The target is a helix-turn-helix domain-containing protein from Alphaproteobacteria.

Target sequence: MTRSQAHAKLPGAFPKPTAQVEPFVEALGFEDALRFLDAFGGTEVYIPENPKGRGEVEKLLGREKAKMLAGQMHRIPARIPTAKAWRARAHRSKGLPVVEIARILGVTDFSVRRYLRWVTPPSDPNQPGLF

Starting minibinder: MEEFSEEEFREILETLEDTRKKVKKLLKKGKITPKQLEEYIKFYEEQIKWLKENEKDVKGNKELKKLYKEAVRETKRLKRELERKLRRKRR

A model of the two together, with the target as the first chain:
Amino acid sequence: MTRSQAHAKLPGAFPKPTAQVEPFVEALGFEDALRFLDAFGGTEVYIPENPKGRGEVEKLLGREKAKMLAGQMHRIPARIPTAKAWRARAHRSKGLPVVEIARILGVTDFSVRRYLRWVTPPSDPNQPGLF
Amino acid sequence: MEEFSEEEFREILETLEDTRKKVKKLLKKGKITPKQLEEYIKFYEEQIKWLKENEKDVKGNKELKKLYKEAVRETKRLKRELERKLRRKRR
Repeated sequence: MTRSQAHAKLPGAFPKPTAQVEPFVEALGFEDALRFLDAFGGTEVYIPENPKGRGEVEKLLGREKAKMLAGQMHRIPARIPTAKAWRARAHRSKGLPVVEIARILGVTDFSVRRYLRWVTPPSDPNQPGLF
Repeated sequence: MEEFSEEEFREILETLEDTRKKVKKLLKKGKITPKQLEEYIKFYEEQIKWLKENEKDVKGNKELKKLYKEAVRETKRLKRELERKLRRKRR
């Protein structure tokens, strides 16, 4: 809702999508792709071509976004990717603490802390957000 | 690394490659300080150790094993490039 939109004012802060994340970002945009993957990653979710108000995806994202996602079905595997690596970086870029990220991903805070440490080089003060 | 699937590990290796390319660009620009070089060297030392701890995760997947070996090789090369640059700046 409105509060969520205010926190998502920095789309350029999102990490580059991986190949498995791209269809979701193209269909939904960065914020809603993250919300979708948080809710449905690792599951087989029903995505009808013509949503009729009953689907879980439509309930989460609305009819328009559900239709956009259905248009990407040819690029999406039957089981939705968990995409934990991209989701961890995305939530971190939004400022979530490691403990919260771990809870969202269903992994330990140790695993999130270790992963983020290994995949995020030191910042370049002359190019903030480069990584 | 039991919490990451092979598909996710491939994602991680792709992310590491992307960041190496960005660090290489910073190195070519020549505006990187000795302190920053030390931080990158330490970062990649730790990343190499982490990669080696996860070698078992690529067993039985020929394509992923190739990507893994390439990642280790290229990361070691970049670390050596950073070390050479640091020596030149300290002279």

Every structure here, and every gain, loss or lack of change, is computed rather than measured.

What happens with Phe4Leu, in the loop that begins the binder?

Prediction: Affinity decreases. Phe4 rests against the target's Tyr115, and with leucine the binder cannot be placed reliably on the target. Losing the contact between aromatic rings may be costly in this setting. The starting design is kept.

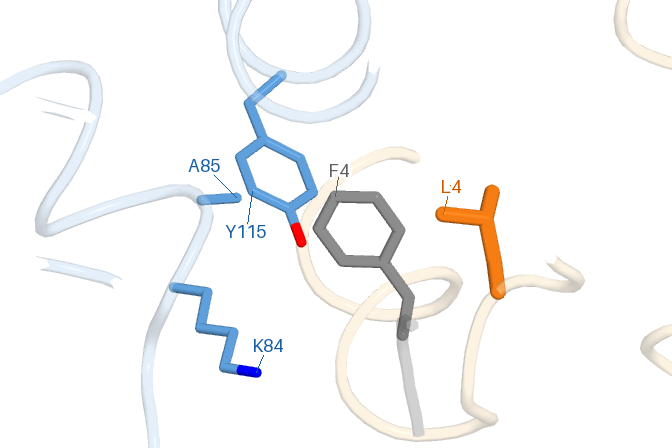
Phe4Leu beside the target's Lys84, Ala85 and Tyr115, with the old side chain gray, the new one orange and target residues blue. Each close-up shows one of several predicted models, with close polar atoms joined by dashes; the description keeps to bonds found in a majority of the models.

How does Glu8Asp, in the binder's first helix, affect binding?

Prediction: Affinity increases, and this mutant becomes the best design so far. Glu8 hydrogen-bonds to the target's Thr82 and lies against Lys84. Aspartate keeps the charge but is one carbon shorter, and only grazes Thr82, Lys84 and Tyr115. These weaker contacts do not explain the gain.

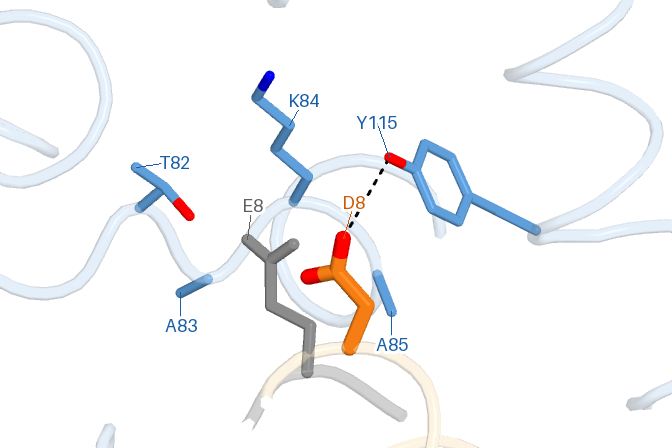
Glu8Asp with the target's Thr82, Lys84 and Tyr115.

What does Phe43Tyr do in the binder's second helix?

Prediction: It is severely damaging. Phe43 nestles among the target's Trp118, Thr120, Pro121 and Pro122, whereas the mutant yields no dependable complex. Tyrosine adds only a hydroxyl, so this largely nonpolar site may lack the room or a hydrogen-bonding partner for it. Phe43 stays.

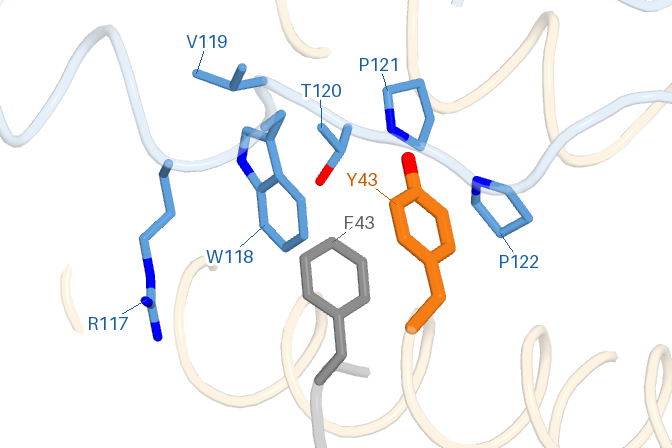
Phe43Tyr against the target stretch from Arg117 to Pro122.

One turn along that helix, what is the effect of Gln47Phe?

Prediction: Affinity falls sharply. The amide of Gln47 hydrogen-bonds to the backbone of the target's Trp118. Phenylalanine is bulkier and cannot make that bond, which may be why the mutant's position on the target becomes uncertain. The mutation is dropped.

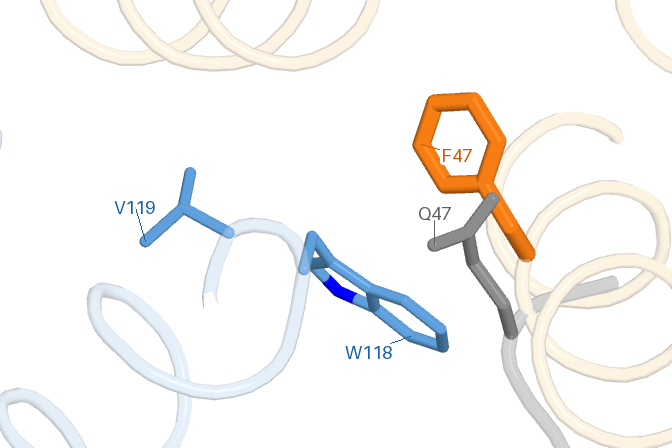
Gln47Phe near the target's Trp118 and Val119.

How does the binder fare with Asp8Glu/Thr15Glu/Trp50Val, spread over its first two helices?

Prediction: The combination is highly damaging and is discarded. Beforehand, Asp8 brushes the target, Thr15 touches its Val119, and Trp50 leans on its Trp118. Afterwards, no reliable binding arrangement emerges. Reversing the earlier gain, putting a charge beside a valine and removing a large ring could each contribute.

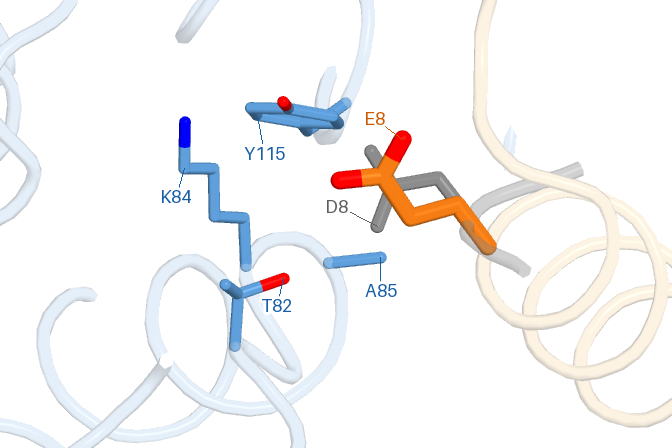
Asp8Glu near the target's Thr82, Lys84 and Tyr115, with the mutant laid onto the earlier design's pose.

What about Thr15Ile on its own, in the binder's first helix?

Prediction: It is advantageous, giving a new best design so far that carries Asp8 and Ile15. Threonine touches the target's Val119, while isoleucine also reaches Thr18 and Arg89. Both side chains branch close to the backbone, but isoleucine is larger and has no hydroxyl, so it probably fills this spot with more nonpolar surface.

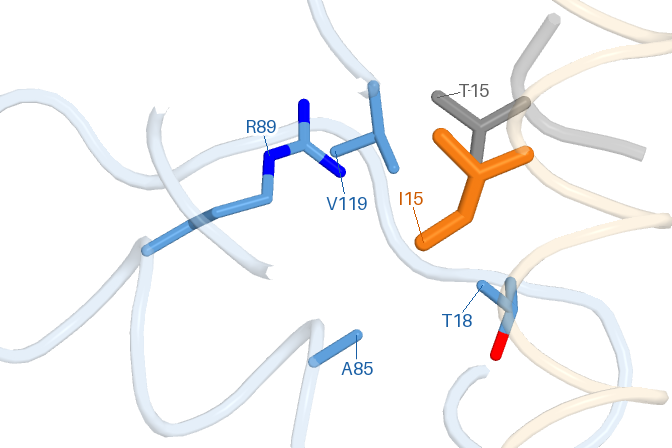
Thr15Ile among the target's Thr18, Ala85, Arg89 and Val119.

At the same position, what follows from Ile15Met?

Prediction: Affinity goes down. Methionine keeps isoleucine's contacts with the target's Thr18, Arg89 and Val119 and adds Ala85 and Trp86. Elsewhere, binder Leu16 gains contact with target Trp118, and binder Glu7 stops resting against target Thr82. Touching more residues need not mean fitting better, and the flexible methionine may sit less snugly. Ile15 remains.

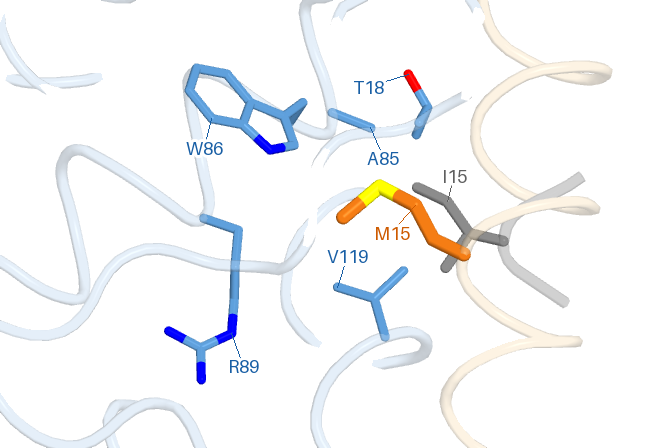
Ile15Met with the target's Thr18, Ala85, Trp86, Arg89 and Val119.

Further along the binder's first helix, what does Lys22His change?

Prediction: It is tolerated, with about the same affinity. Lys22 lies along the target's Leu130 and Phe131 and hydrogen-bonds to the Leu130 backbone, while histidine keeps only the packing against Leu130. Binder Leu26 loses its own contact with Leu130, and binder Glu2 gains a hydrogen bond to the backbone of target Thr108. The lysine's bond seems dispensable or compensated, but with no gain, Lys22 stays.

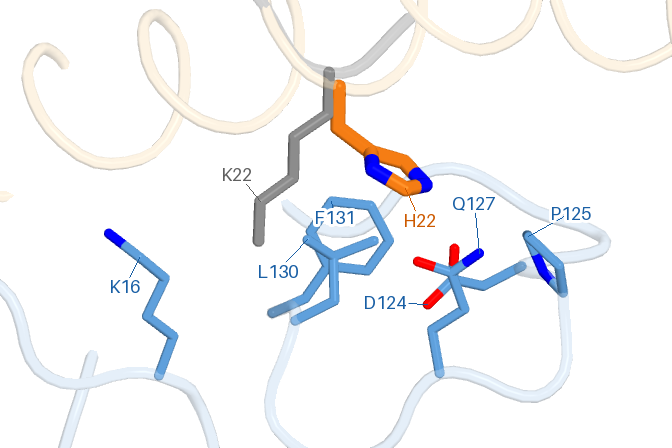
Lys22His near the target's Asp124, Leu130 and Phe131.

How does binding respond to Leu26Met, another turn along?

Prediction: Affinity is essentially unchanged. Leucine touches the target's Leu130, and methionine touches Asp124 instead. This loop region of the target appears to accept either hydrophobic side chain. The best design so far keeps Leu26.

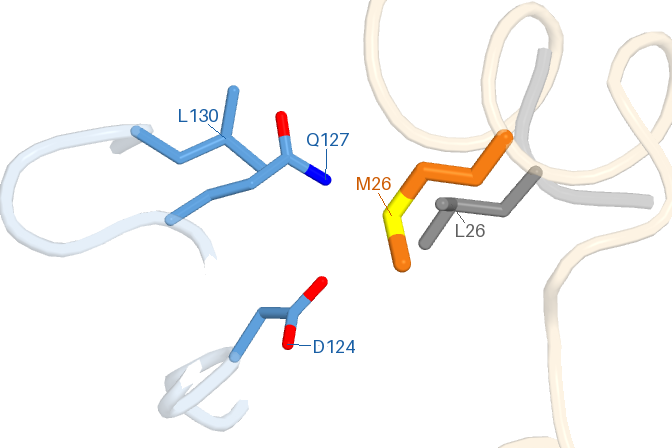
Leu26Met beside the target's Asp124, Gln127 and Leu130.

Back in the binder's second helix, what comes of Phe43Leu?

Prediction: Affinity decreases, so Phe43 is retained. Leucine gives up the ring's contacts with the target's Trp118, Thr120, Pro121 and Pro122 and meets Arg117 instead. Although binder Leu16 picks up Trp118, binder Thr19 and Lys22 both lose target Phe131, and Lys22 also loses its packing against Leu130. Together with the tyrosine result, this suggests that the site needs a flat, wholly nonpolar ring.

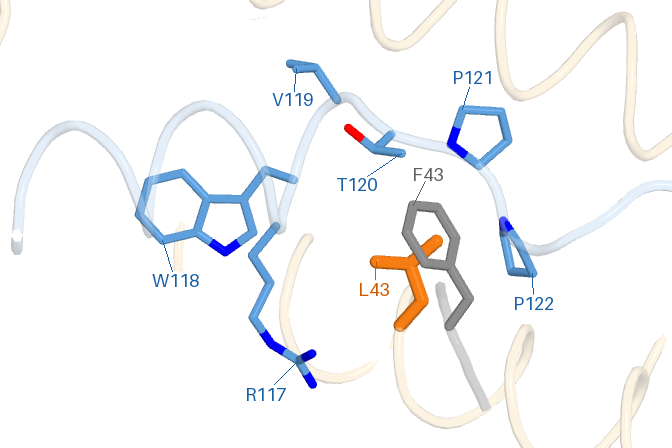
Phe43Leu with the target's Arg117, Trp118, Thr120, Pro121 and Pro122.

What is the effect of Ile15Phe in the binder's first helix?

Prediction: The mutation is very damaging. Isoleucine fits among the target's Thr18, Arg89 and Val119, but phenylalanine leaves the binder without a trustworthy placement. A broad, rigid ring is probably too large for this space. Ile15 is kept.

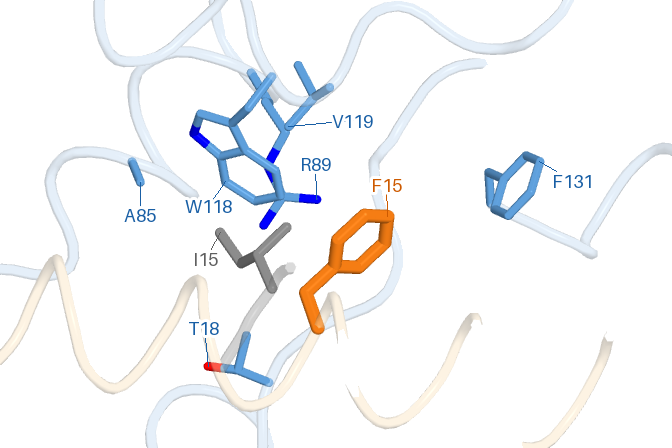
Ile15Phe near the target's Thr18, Ala85, Arg89 and Val119.

What happens when Glu7Arg/Leu16Lys/Gln36Glu alters charges in the binder's first two helices?

Prediction: Affinity drops steeply, and none of these mutations is carried forward. Glu7 forms a salt bridge with the target's Arg79 and hydrogen-bonds to the side chain and backbone of Thr82. Leu16 touches target Val119, and Gln36 hydrogen-bonds to target Asp124. The mutant's complex is too uncertain to interpret. Arg7 and Glu36 could each face a like charge, and Lys16 could bring a charge into a nonpolar contact, but their effects cannot be separated.

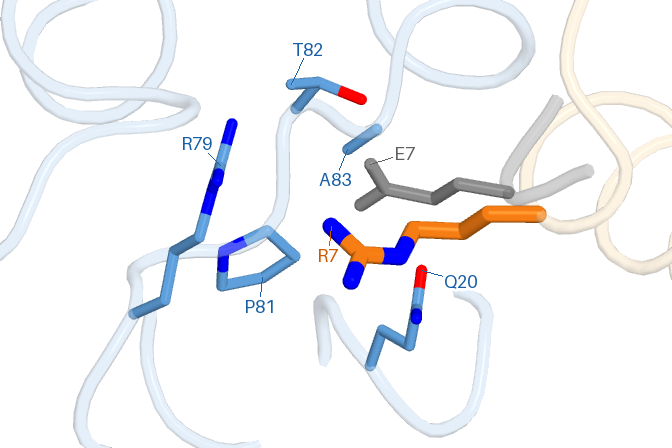
Glu7Arg near the target's Gln20, Arg79 and Thr82.

How do the same two helices respond to Glu11Gly/Leu16Phe/Phe43Val?

Prediction: This mutant is strongly damaging and is set aside. Glu11 lies against the target's Ala83 and Ala85 and hydrogen-bonds to the backbone of Lys84, Ala85 and Trp86, at the start of a helix where exposed amides suit a carboxylate. Glycine cannot make those side-chain bonds. The mutant also enlarges the binder residue touching Val119 and removes the ring beside Trp118 and the prolines. No credible complex results, and any of these changes might be responsible.

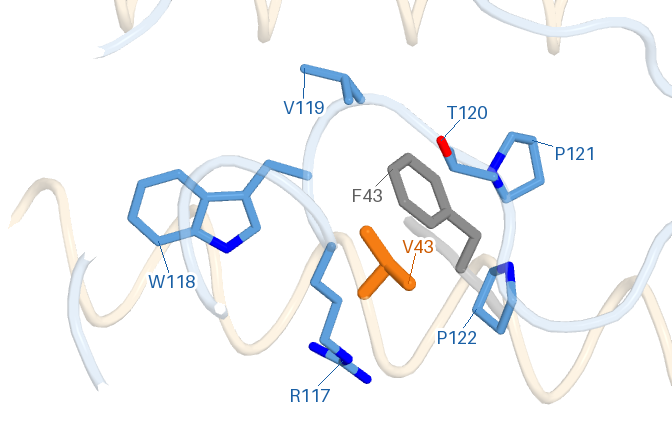
Phe43Val against the target stretch from Arg117 to Pro122.

What does Ile15Gln do in the binder's first helix?

Prediction: Affinity decreases greatly. Glutamine touches the same target residues as isoleucine: Thr18, Arg89 and Val119. Binder Glu11 gains a hydrogen bond and packing with Thr18, and binder Leu16 reaches Trp118, but the salt bridge from binder Glu7 to Arg79 disappears, as does binder Lys22's packing against Leu130. A polar amide probably pays a price for being buried where a hydrocarbon sat. Ile15 stays.

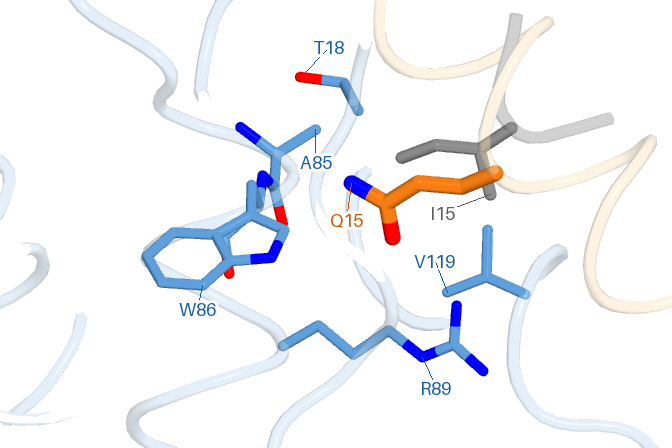
Ile15Gln among the target's Thr18, Trp86, Arg89 and Val119.

Earlier in that helix, how does Asp8Phe fare?

Prediction: It is severely damaging. Asp8 only skims the target's Thr82, Lys84 and Tyr115, yet phenylalanine leaves the binding arrangement unresolved. A lightly touching position does not necessarily have room for a rigid aromatic ring. The best design so far keeps Asp8.

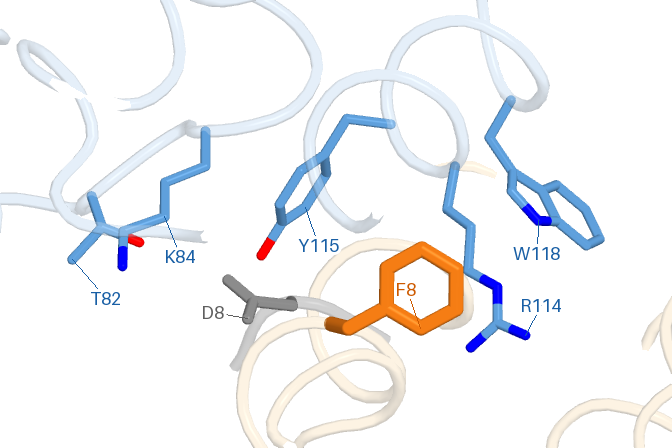
Asp8Phe near the target's Thr82, Lys84, Tyr115 and Trp118.

What results from Phe4Leu/Asp8Leu/Leu26Met, in the binder's opening loop and first helix?

Prediction: Affinity increases, and this mutant becomes the best design so far. Phe4 lies against the target's Ser111, Arg114 and Tyr115, whereas Leu4 meets Trp118. Leu8 settles against Tyr115, which aspartate only grazed, and Met26 keeps Leu130 while adding Asp124. Binder Ile12 shifts from Tyr115 to Trp118, and binder Glu46 loses contact with Trp118.

Alone, Phe4Leu is predicted to be damaging in the starting design and Leu26Met neutral in a later one, while Asp8Leu is never tested alone. Leu8 may take over Tyr115 as Leu4 moves to Trp118, but the gain can be credited only to the combination.

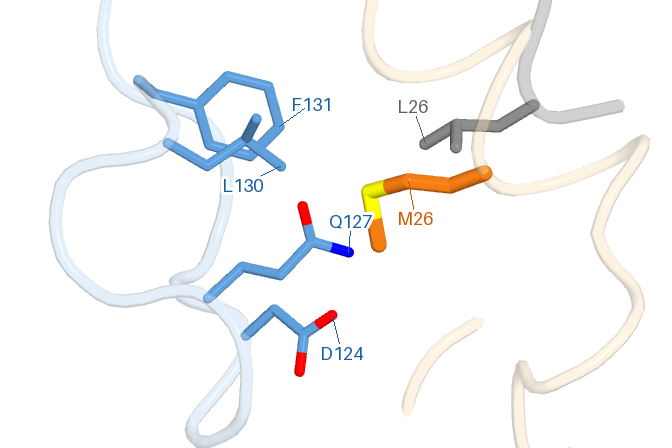
Leu26Met with the target's Asp124, Gln127, Leu130 and Phe131.

What is the effect of Tyr40Ile in the binder's second helix?

Prediction: Affinity declines. Tyr40 spreads across the target's Pro121, Pro122 and Phe131 and hydrogen-bonds to the Pro122 backbone. Isoleucine only just reaches Pro122, so the loss of both the ring and its hydroxyl probably accounts for the decrease. Tyr40 is kept.

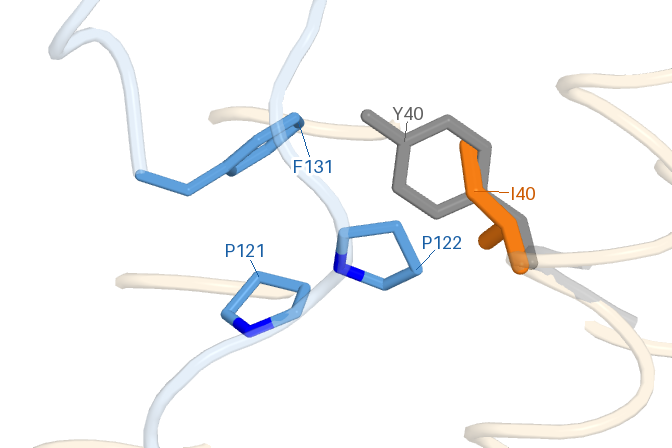
Tyr40Ile beside the target's Pro121, Pro122 and Phe131.

The best design overall carries Phe4Leu/Glu8Leu/Thr15Ile/Leu26Met relative to the start. Its predicted affinity is far higher, and its interface is modelled with confidence.

Final sequence: MEELSEELFREILEILEDTRKKVKKMLKKGKITPKQLEEYIKFYEEQIKWLKENEKDVKGNKELKKLYKEAVRETKRLKRELERKLRRKRR

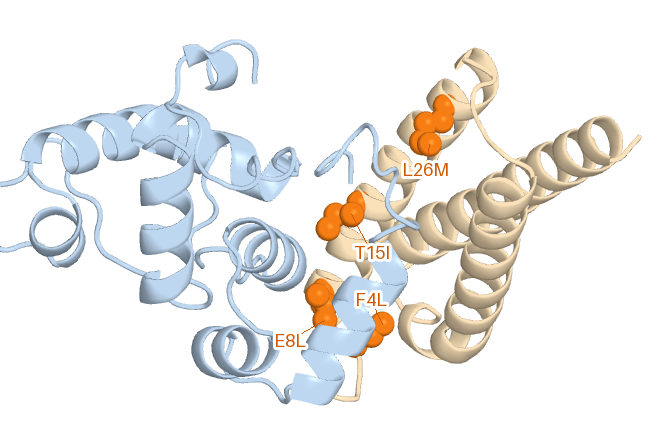
The whole final complex, with the target pale blue, the binder pale orange and side chains that differ from the start as orange spheres.

The predictions favor a binder that covers the target's stretch from Trp118 to Pro122 with closely fitting side chains. Binder position 43 prefers phenylalanine against Trp118 and the prolines, and position 40 prefers tyrosine, which offers both a ring and a hydrogen bond to the backbone. Position 47 favors glutamine, bonded to the Trp118 backbone. Position 15, among the target's Thr18, Arg89 and Val119, does best with compact, branched, nonpolar isoleucine.

Binder Leu4 and Leu8, against the target's Trp118 and Tyr115, are favored as part of a combination with Met26. Binder Glu7 and Glu11 provide hydrogen bonds around target Thr82 to Trp86, while binder Leu16 and Trp50 add nonpolar contact. These four seem worth keeping, although they change only in combined mutants. Binder positions 22 and 26, near the target's Leu130, appear more forgiving.

The predictions argue against phenylalanine at binder positions 8, 15 and 47, a polar or long flexible side chain at 15, a smaller aliphatic residue at 40 or 43, and an added hydroxyl at 43. Across these mutants, they favor matching each site's shape and polarity over simply touching more of the target.